Scientist: The surface this antibody Fv covers is mostly helical, with an adjoining loop, and rich in charged and polar side chains. It belongs to a BetI-type transcriptional repressor C-terminal domain-containing protein from unclassified Chloroflexota.

The target sequence is: MELLNSYLNGIDTGFNLMRQEKQDVPQVIIQMAALVGSLFQSADLHLPIFLEFWTQANHDPHIWEAAIAPYRRYQSYFAEMIQEGIDQGSLLPVDARLAGRVLVSLAMGMLMQSLFDPQVTDWQIEATQSMELLMKGIARRKE

The starting Fv is: VH: EVKLLESGPGLVQPSQTLSLTCTVSGFPLADFGFSWVRQPPGKGLEWIAAIDEEGDKFYNSALKSRLSINRDTSKSQVFLKMNSLQTEDTAIYFCTRSLDPFHFSYWGPGTMVTVSS VL: DIQMTQSPPSLSASLGDKVTITCQASQDVIGDLAWYQQKPGKAPRQLIRYTTTLALGTPSRFSGSGSGRDFSFSISNVASEDIASYYCLQARSGATFGAGTKLEIK

Here is the predicted structure of the unmutated complex.
């Protein structure tokens, strides 16, 4: 639990440093994916503890609430960020709540693959490229 | 361009009913929640009422008996009614938009309502 | 109903100072606490949500912390544009603003 919170605090700190008043939202999301991807390569291998934590959460409602809160918080964070991009005209008018869920799902899926099959690719690069692919699908054209 | 604009009567008498309208543009009203927040002159902010994207309504418990919030998605308008006005209801009334419930990310400029005989 | 106790009601600071504002909720809000800035004559602006998360366009010199019922908001390197009133808001059960803190610059 405390090691998971340490990772999440590191992510939160990085995300806060990346936020500015006038931002190209697609590009900032790609930068955030690069930050998260760099954490895939951390020598601190805590996925087994994370998975064990979710197993424990299935049996204890207090643990369940603590486990689900970060997912809800990040989904909300990216939904608001996507909506900001839509409001500013840098993103197509997609469903922002759904997009936030998709972004978190993609990041979690990439994390899981990086732990099961770590040597098949450079997962930091793959995380960035996957987010670039997604942003290409919803970003408003610059030309 | 996202816009919210409050409109109302300006001056009303005690015991009358306040009717406020928030007109929005630049986005589909039905996709968001909306709240009314008021601020008496020289005082703090007070949340009054909300309506979410599903049409569910929420009210400040101290004021609930006097309040009604509604929306018309086809007109892009959100409405507030407040019965039995008193001088203490004198305030600037703000309309605000939320994607995440009760997180007020866009605000109108507010409209002043004075309750005086 | 959740009550919010915000302190202090006013602050006076010099440019470059660090200031801290606190809010206490009457019950656990599970981190769903936001901070708003209101400059004179203007509508409020959300600076922080979920205790620590900066809203879009919030300078990094603003920060939030806390858990359970006790929360803090800080401005490091206070600047003249920070002259404003600041409000906490719990968003866990309805919405409840704190009474506000007026920041003045010497």
């Amino acid at each position: 639990m405390e090691l998971l919170n340490s990772y999440l605090n590191g992510i939160d700190t990085g995300f806060n440093l990346m936020r500015q008043e006038k931002q190209d939202v697609p590009q900032v999301i790609i930068q955030m994916a690069a930050l998260v991807g760099s954490l895939f390569q951390s020598a601190d291998l805590h996925l087994p503890i994370f998975l064990e934590f979710w197993t424990q959460a299935n049996h204890d409602p207090h643990i369940w609430e603590a486990a689900i809160a970060p997912y809800r918080r990040y989904q909300s964070y990216f939904a608001e960020m996507i909506q900001e991009g839509i409001d500013q005209g840098s993103l197509l008018p997609v469903d922002a709540r759904l997009a936030g869920r998709v972004l978190v799902s993609l990041a979690m899926g990439m994390l899981m693959q990086s732990l099961f099959d770590p040597q098949v690719t450079d997962w930091q690069i793959e995380a960035t490229q996957s987010m670039e692919l997604l942003m290409k699908g919803i970003a408003r054209r610059k030309e | 361009e996202v816009k919210l604009l409050e409109s109302g009567p300006g001056l009303v008498q005690p015991s009358q009913t306040l009717s406020l309208t928030c007109t929005v543009s630049g986005f589909p009203l039905a996709d968001f929640g909306f709240s009314w927040v008021r601020q008496p002159p020289g005082k703090g902010l007070e949340w009054i009422a909300a309506i979410d994207e599903e049409g569910d309504k929420f009210y400040n418990s101290a004021l609930k008996s006097r309040l009604s919030i509604n929306r018309d998605t086809s007109k892009s308008q959100v409405f507030l009614k407040m019965n039995s006005l008193q001088t203490e209801d004198t305030a600037i009334y703000f309309c605000t938009r939320s994607l995440d419930p009760f997180h007020f990310s866009y605000w109108g400029p507010g409209t002043m309502v004075t309750v005086s005989s | 109903d959740i009550q919010m106790t915000q302190s202090p009601p006013s602050l006076s600071a010099s440019l470059g100072d660090k200031v801290t504002i606190t809010c206490q909720a009457s019950q656990d809000v599970i981190g769903d606490l936001a901070w708003y800035q209101q400059k004179p004559g203007k509508a409020p602006r959300q600076l922080i949500r979920y205790t620590t998360t900066l809203a879009l366009g919030t300078p990094s010199r603003f920060s939030g912390s806390g858990s359970g019922r006790d929360f803090s908001f800080s401005i490091s390197n206070v600047a003249s544009e920070d002259i404003a009133s600041y409000y906490c808001l719990q968003a866990r059960s309805g919405a409840t603003f704190g009474a506000g803190t007026k920041l003045e610059i010497k």

How do they meet?

Colleague: Mainly through the heavy CDR loops and the region around light CDR-L2. All structures and binding outcomes here are computed, and none comes from an experiment. Numbering runs sequentially along each chain, not by an antibody scheme, and I call binder residues heavy or light.

Scientist: What does heavy S105N do?

Colleague: This CDR-H3 serine only grazes target E80. The mutation is predicted to be neutral, so the starting design remains our baseline. Asparagine is just as marginal to E80, and new contacts elsewhere, including a salt bridge from light R92 to target E65, bring no net gain.

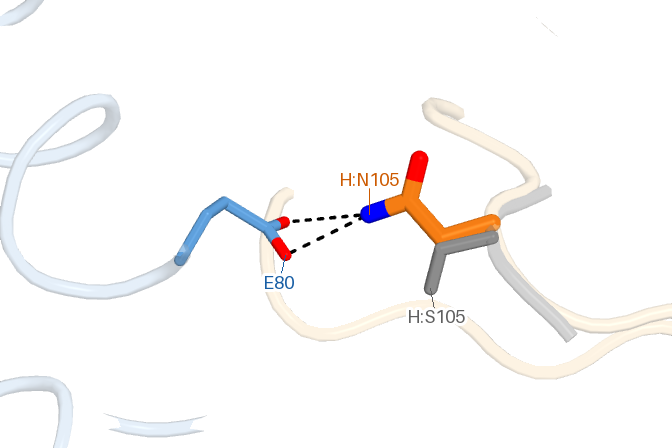
Heavy S105N beside target E80, with the old side chain gray, the new one orange and target residues blue. The close-ups each come from a single predicted structure, whose polar contacts are dashed; the text goes by what most predictions agree on, which may be fewer bonds.

Scientist: And light A55V?

Colleague: The alanine, in CDR-L2, has no stable contact with the target. Predicted binding is unchanged. Valine just reaches target R19, probably too lightly to matter.

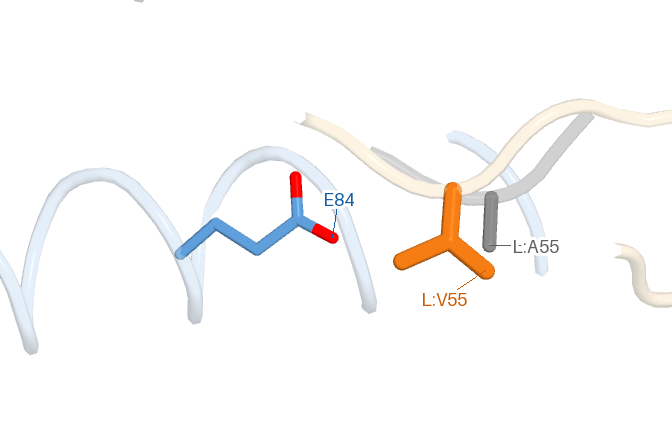
Light A55V, shown with target E84.

Scientist: What about heavy F32I + L99P?

Colleague: Heavy F32 in CDR-H1 rests against target Q83. Heavy L99 in CDR-H3 lies against target A79, E80, Q83 and R97, with a backbone hydrogen bond to that arginine. The pair is predicted to be strongly deleterious and is dropped. No reliable bound structure emerges. Lost packing or a loop distorted by proline could be responsible, but the effects cannot be separated.

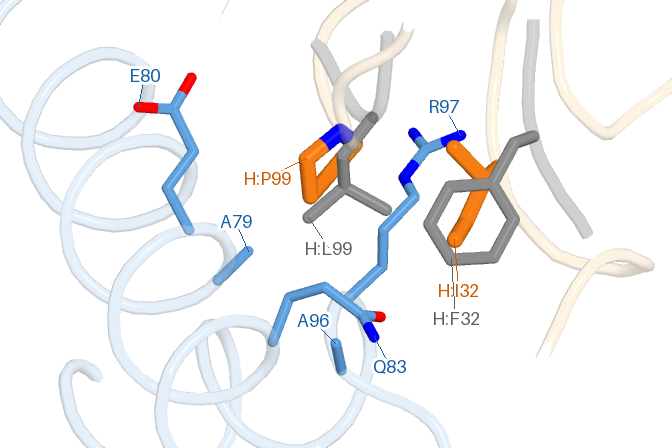
Heavy F32I + L99P with target A79, E80, Q83, A96 and R97.

Scientist: How does heavy F32G + light L56V fare?

Colleague: Besides the phenylalanine on target Q83, this replaces a CDR-L2 leucine touching target R19 and E84. The variant is far inferior by the score. Its placement on the target is too uncertain to read contacts from. Both side chains shrink, so either might give up useful packing.

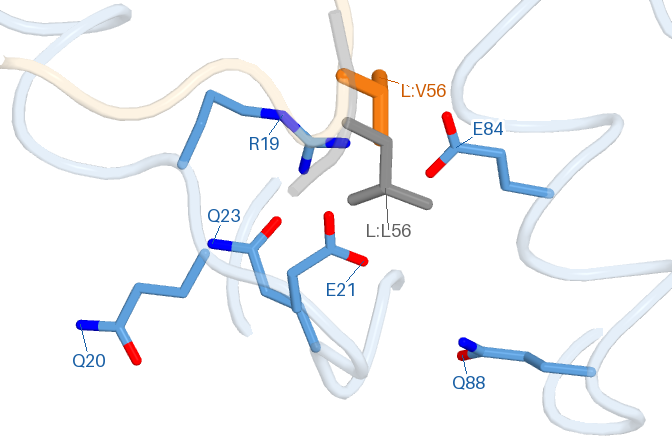
Light L56V among target R19, Q20, E21, Q23, E84 and Q88.

Scientist: What happens with light T53M?

Colleague: This CDR-L2 threonine sits against target Y77. Predicted binding is improved, and the variant becomes the baseline. Methionine keeps Y77 and also reaches target R73 and Y74, while light T52 gains a hydrogen bond to target D12. A long, flexible, nonpolar side chain probably fits this aromatic patch better than a short, polar one.

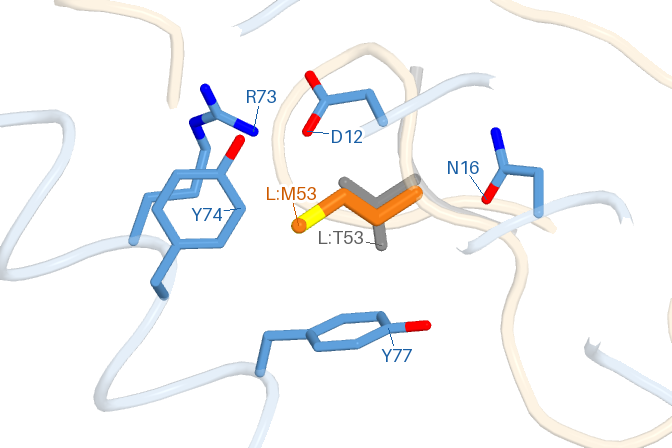
Light T53M with target D12, N16, R73, Y74 and Y77.

Scientist: And next door, light L54F?

Colleague: The leucine touches target N16 and makes a backbone hydrogen bond to it. The mutation is predicted to be beneficial and is carried forward. Phenylalanine preserves those interactions and adds target R19, and light L56 now meets target Q23. The ring likely offers a broad face for the arginine to lie against.

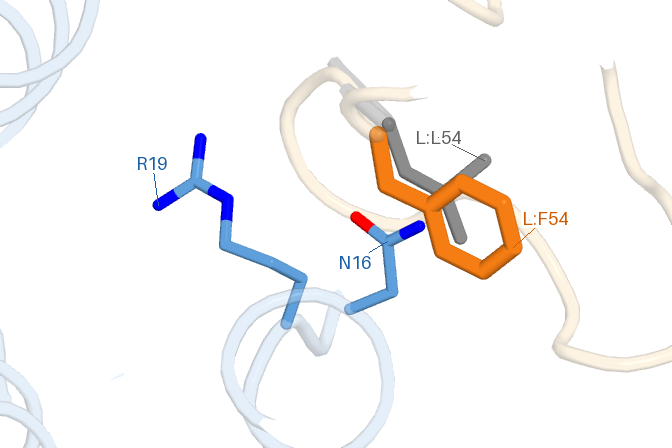
Light L54F beside target N16 and R19.

Scientist: What does heavy F32V do alone?

Colleague: It removes the ring resting on target Q83. Predicted binding is reduced, so phenylalanine stays. Valine hardly reaches Q83, and hydrogen bonds from heavy D31 to target R97 and from heavy Y106 to target D87 disappear. The light chain gains target Q20 but loses Q23. The ring's bulk may help seat its neighbours, which would also fit the earlier variants containing isoleucine or glycine here.

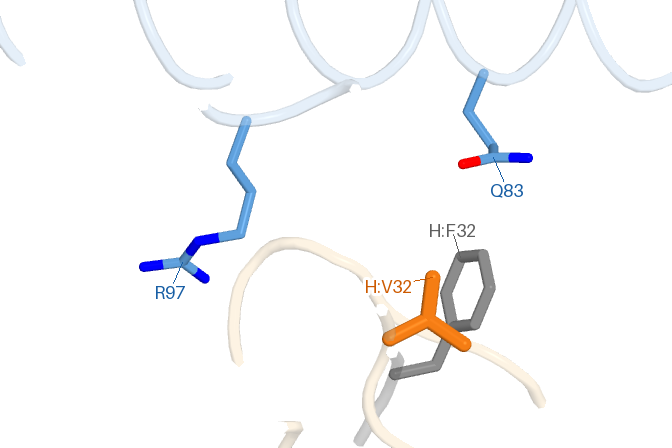
Heavy F32V with target Q83 and R97.

Scientist: How about heavy Y106K?

Colleague: This CDR-H3 tyrosine lies against target D87 and hydrogen bonds to it. The change is predicted to be harmless, though it is not kept. Lysine only skims D87 despite the opposite charge, and light F54 gains a backbone hydrogen bond to target Y77. The tyrosine's bond appears dispensable.

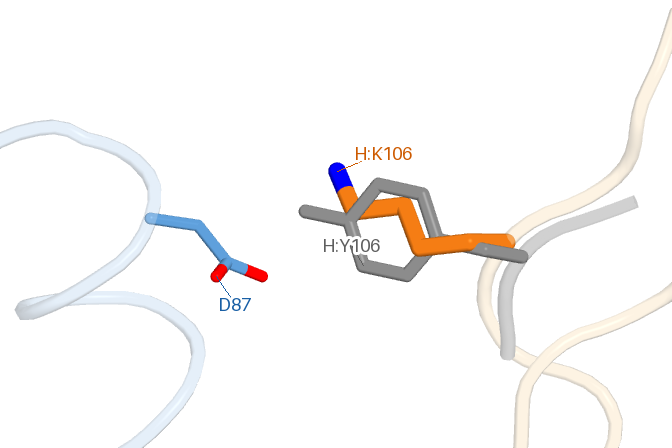
Heavy Y106K beside target D87.

Scientist: What comes of heavy D31G + light L56R?

Colleague: Heavy D31 in CDR-H1 has a backbone hydrogen bond to target R97, and light L56 now contacts target E21, Q23 and E84. The variant is superior by the score, and both mutations enter the baseline. Glycine keeps the backbone bond. Arginine retains the leucine's packing while adding a salt bridge to E21 and a hydrogen bond to its backbone. Backbone bonds also form from light F54 to target Y77 and from light G57 to target R19. A positive charge plausibly suits this acidic spot, but neither mutation is examined alone, so the credit stays with the pair.

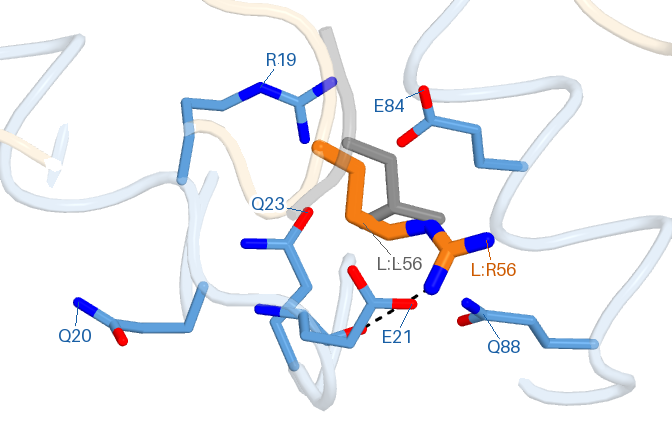
Light L56R among target R19, Q20, E21, Q23, E84 and Q88.

Scientist: And light Y50E?

Colleague: The tyrosine, in CDR-L2, covers target R73 and S76. Predicted binding is essentially unchanged, as is the baseline. Glutamate still touches R73 and adds a backbone hydrogen bond there, but leaves S76. Heavy D100 bonds to S76 and light T52 to R73, while light R49 loses its packing against target E80. The gains and losses may cancel.

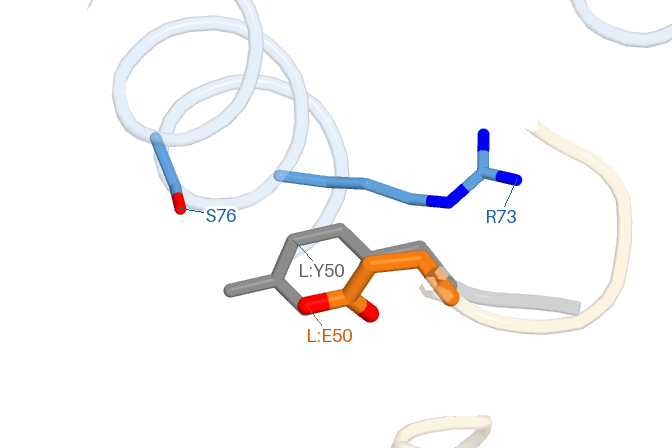
Light Y50E with target R73 and S76.

Scientist: What about heavy S105Q + light A55T?

Colleague: In this baseline the serine hydrogen bonds to target E80, and the alanine brushes target R19. Together the mutations are predicted to be neutral. Glutamine trades the bond for packing against E80, which heavy L99 also touches, and threonine remains peripheral. It looks like an even exchange.

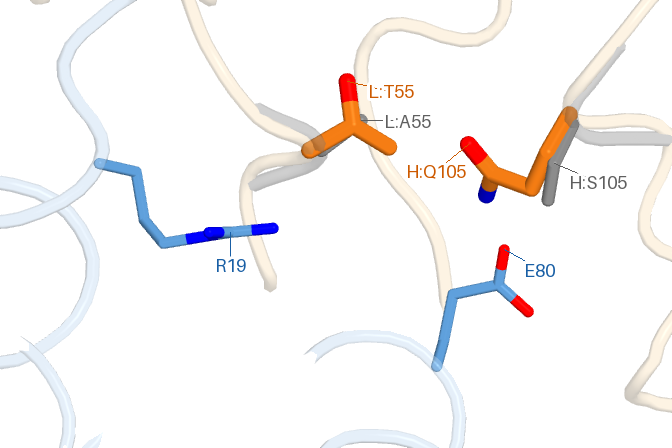
Heavy S105Q + light A55T with target R19 and E80.

Scientist: How does heavy D100L + light R92K compare?

Colleague: Heavy D100 in CDR-H3 makes only glancing contact with target S76 and E80, and light R92 in CDR-L3 has no lasting partner. The variant is neither superior nor inferior by the score. Leucine settles against S76 and E80, heavy L99 adds packing, and lysine stays unengaged. However, E80 loses its hydrogen bond with heavy S105 and its salt bridge with light R49, which now sits near the like-charged target R19. Those costs may offset the packing.

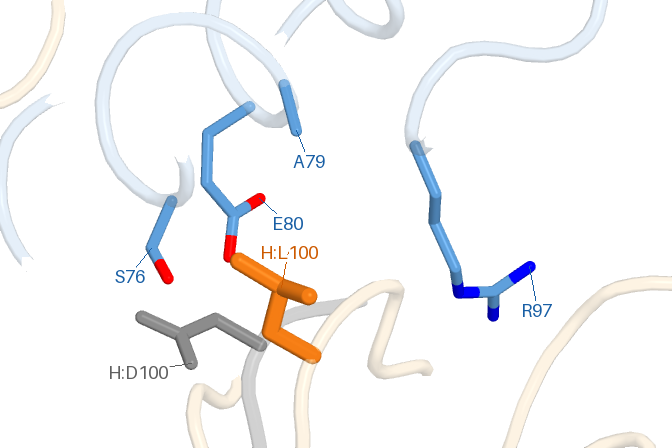
Heavy D100L with target S76, A79, E80 and R97.

Scientist: And light R49L?

Colleague: This framework arginine lies against target E80 and forms that salt bridge. Replacing it is predicted to be harmless, without being helpful, so arginine stays. Leucine contacts target Y77 instead. Heavy L99 and D100 pick up E80, while heavy L99 leaves target Q83 and heavy S105 loses its bond. Such rearrangement may make the salt bridge replaceable.

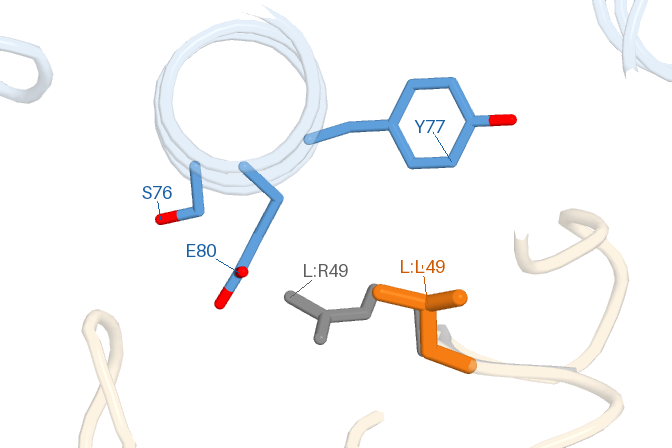
Light R49L with target S76, Y77 and E80.

Scientist: What does light F54Y do?

Colleague: The phenylalanine rests on target N16 and R19, with backbone hydrogen bonds to both and to target Y77. Predicted binding is unchanged, and phenylalanine is retained. Tyrosine makes the same contacts, suggesting that the ring does the work and the hydroxyl adds little.

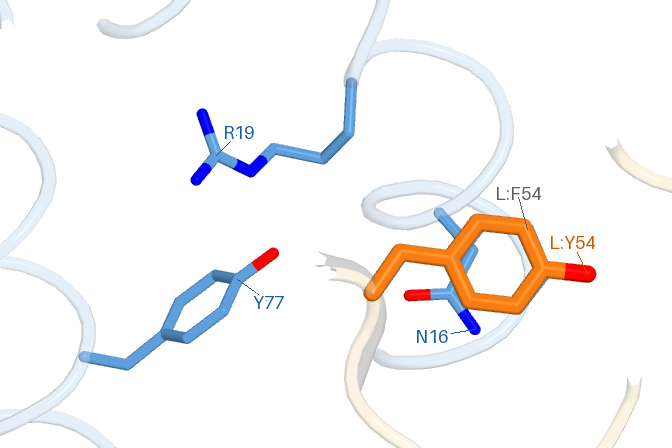
Light F54Y with target N16, R19 and Y77.

Scientist: How about light Y50N?

Colleague: Again the tyrosine starts against target R73 and S76. The mutation is predicted to be neutral. Asparagine holds only R73, while heavy D100 and light R49 hydrogen bond to S76, the latter giving up packing against target E80. As with glutamate, neighbours seem to compensate for the missing ring.

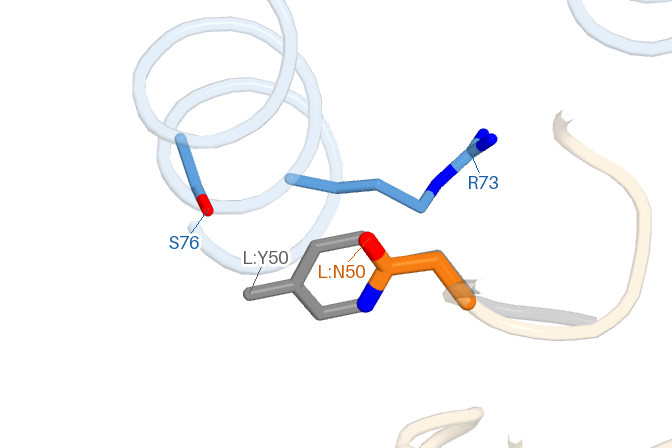
Light Y50N beside target R73 and S76.

Scientist: And heavy Y106W?

Colleague: The tyrosine donates a hydrogen bond to target D87. The variant is level with the baseline by the score and is not adopted. Tryptophan also bonds to D87, presumably with its ring NH standing in for the hydroxyl.

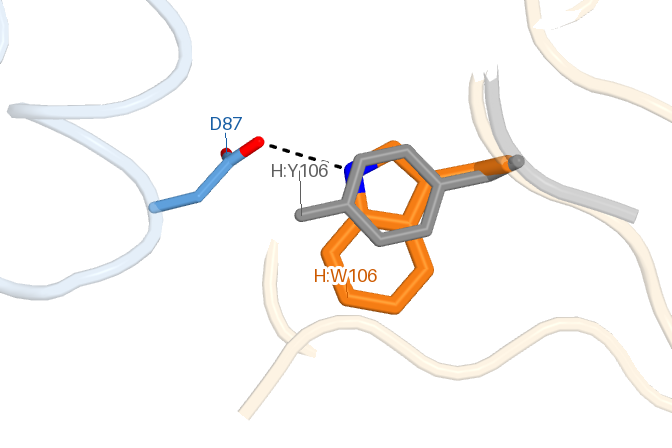
Heavy Y106W beside target D87.

Scientist: Which design is best overall?

Colleague: The one carrying heavy D31G + light T53M + light L54F + light L56R. Its predicted binding is greatly improved over the start, and its interface is modelled with confidence.

Its sequence is: VH: EVKLLESGPGLVQPSQTLSLTCTVSGFPLAGFGFSWVRQPPGKGLEWIAAIDEEGDKFYNSALKSRLSINRDTSKSQVFLKMNSLQTEDTAIYFCTRSLDPFHFSYWGPGTMVTVSS VL: DIQMTQSPPSLSASLGDKVTITCQASQDVIGDLAWYQQKPGKAPRQLIRYTTMFARGTPSRFSGSGSGRDFSFSISNVASEDIASYYCLQARSGATFGAGTKLEIK

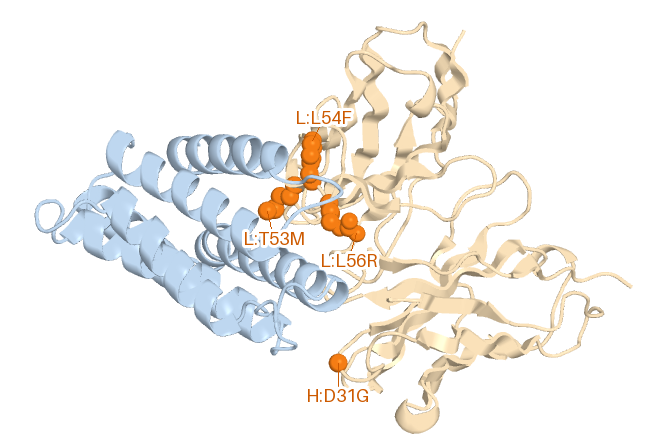
The whole final complex, with the target pale blue, the binder pale orange and side chains that differ from the start as orange spheres.

Scientist: So what does this target want from a binder?

Colleague: The predictions favor fuller contact along CDR-L2: a long nonpolar side chain at light 53 against target Y74 and Y77, and an aromatic ring at light 54 against target N16 and R19. They also favor arginine at light 56 near target E21 together with glycine at heavy 31, although their separate contributions are unknown.

On the heavy chain they favor keeping phenylalanine at 32 against target Q83. Heavy L99, over target A79, Q83 and R97, also looks worth keeping, though its only replacement comes paired with another mutation. Salt bridges from heavy E53 to target R97 and from heavy R97 to target D87 persist in the model, but their importance is untested.

Light 49, 50, 55 and 92 and heavy 100, 105 and 106 accept the substitutions tried without predicted gain, so a new contact or a complementary charge is not automatically useful. What the predictions argue against is shrinking heavy 32 and, less certainly, placing proline at heavy 99 or valine at light 56.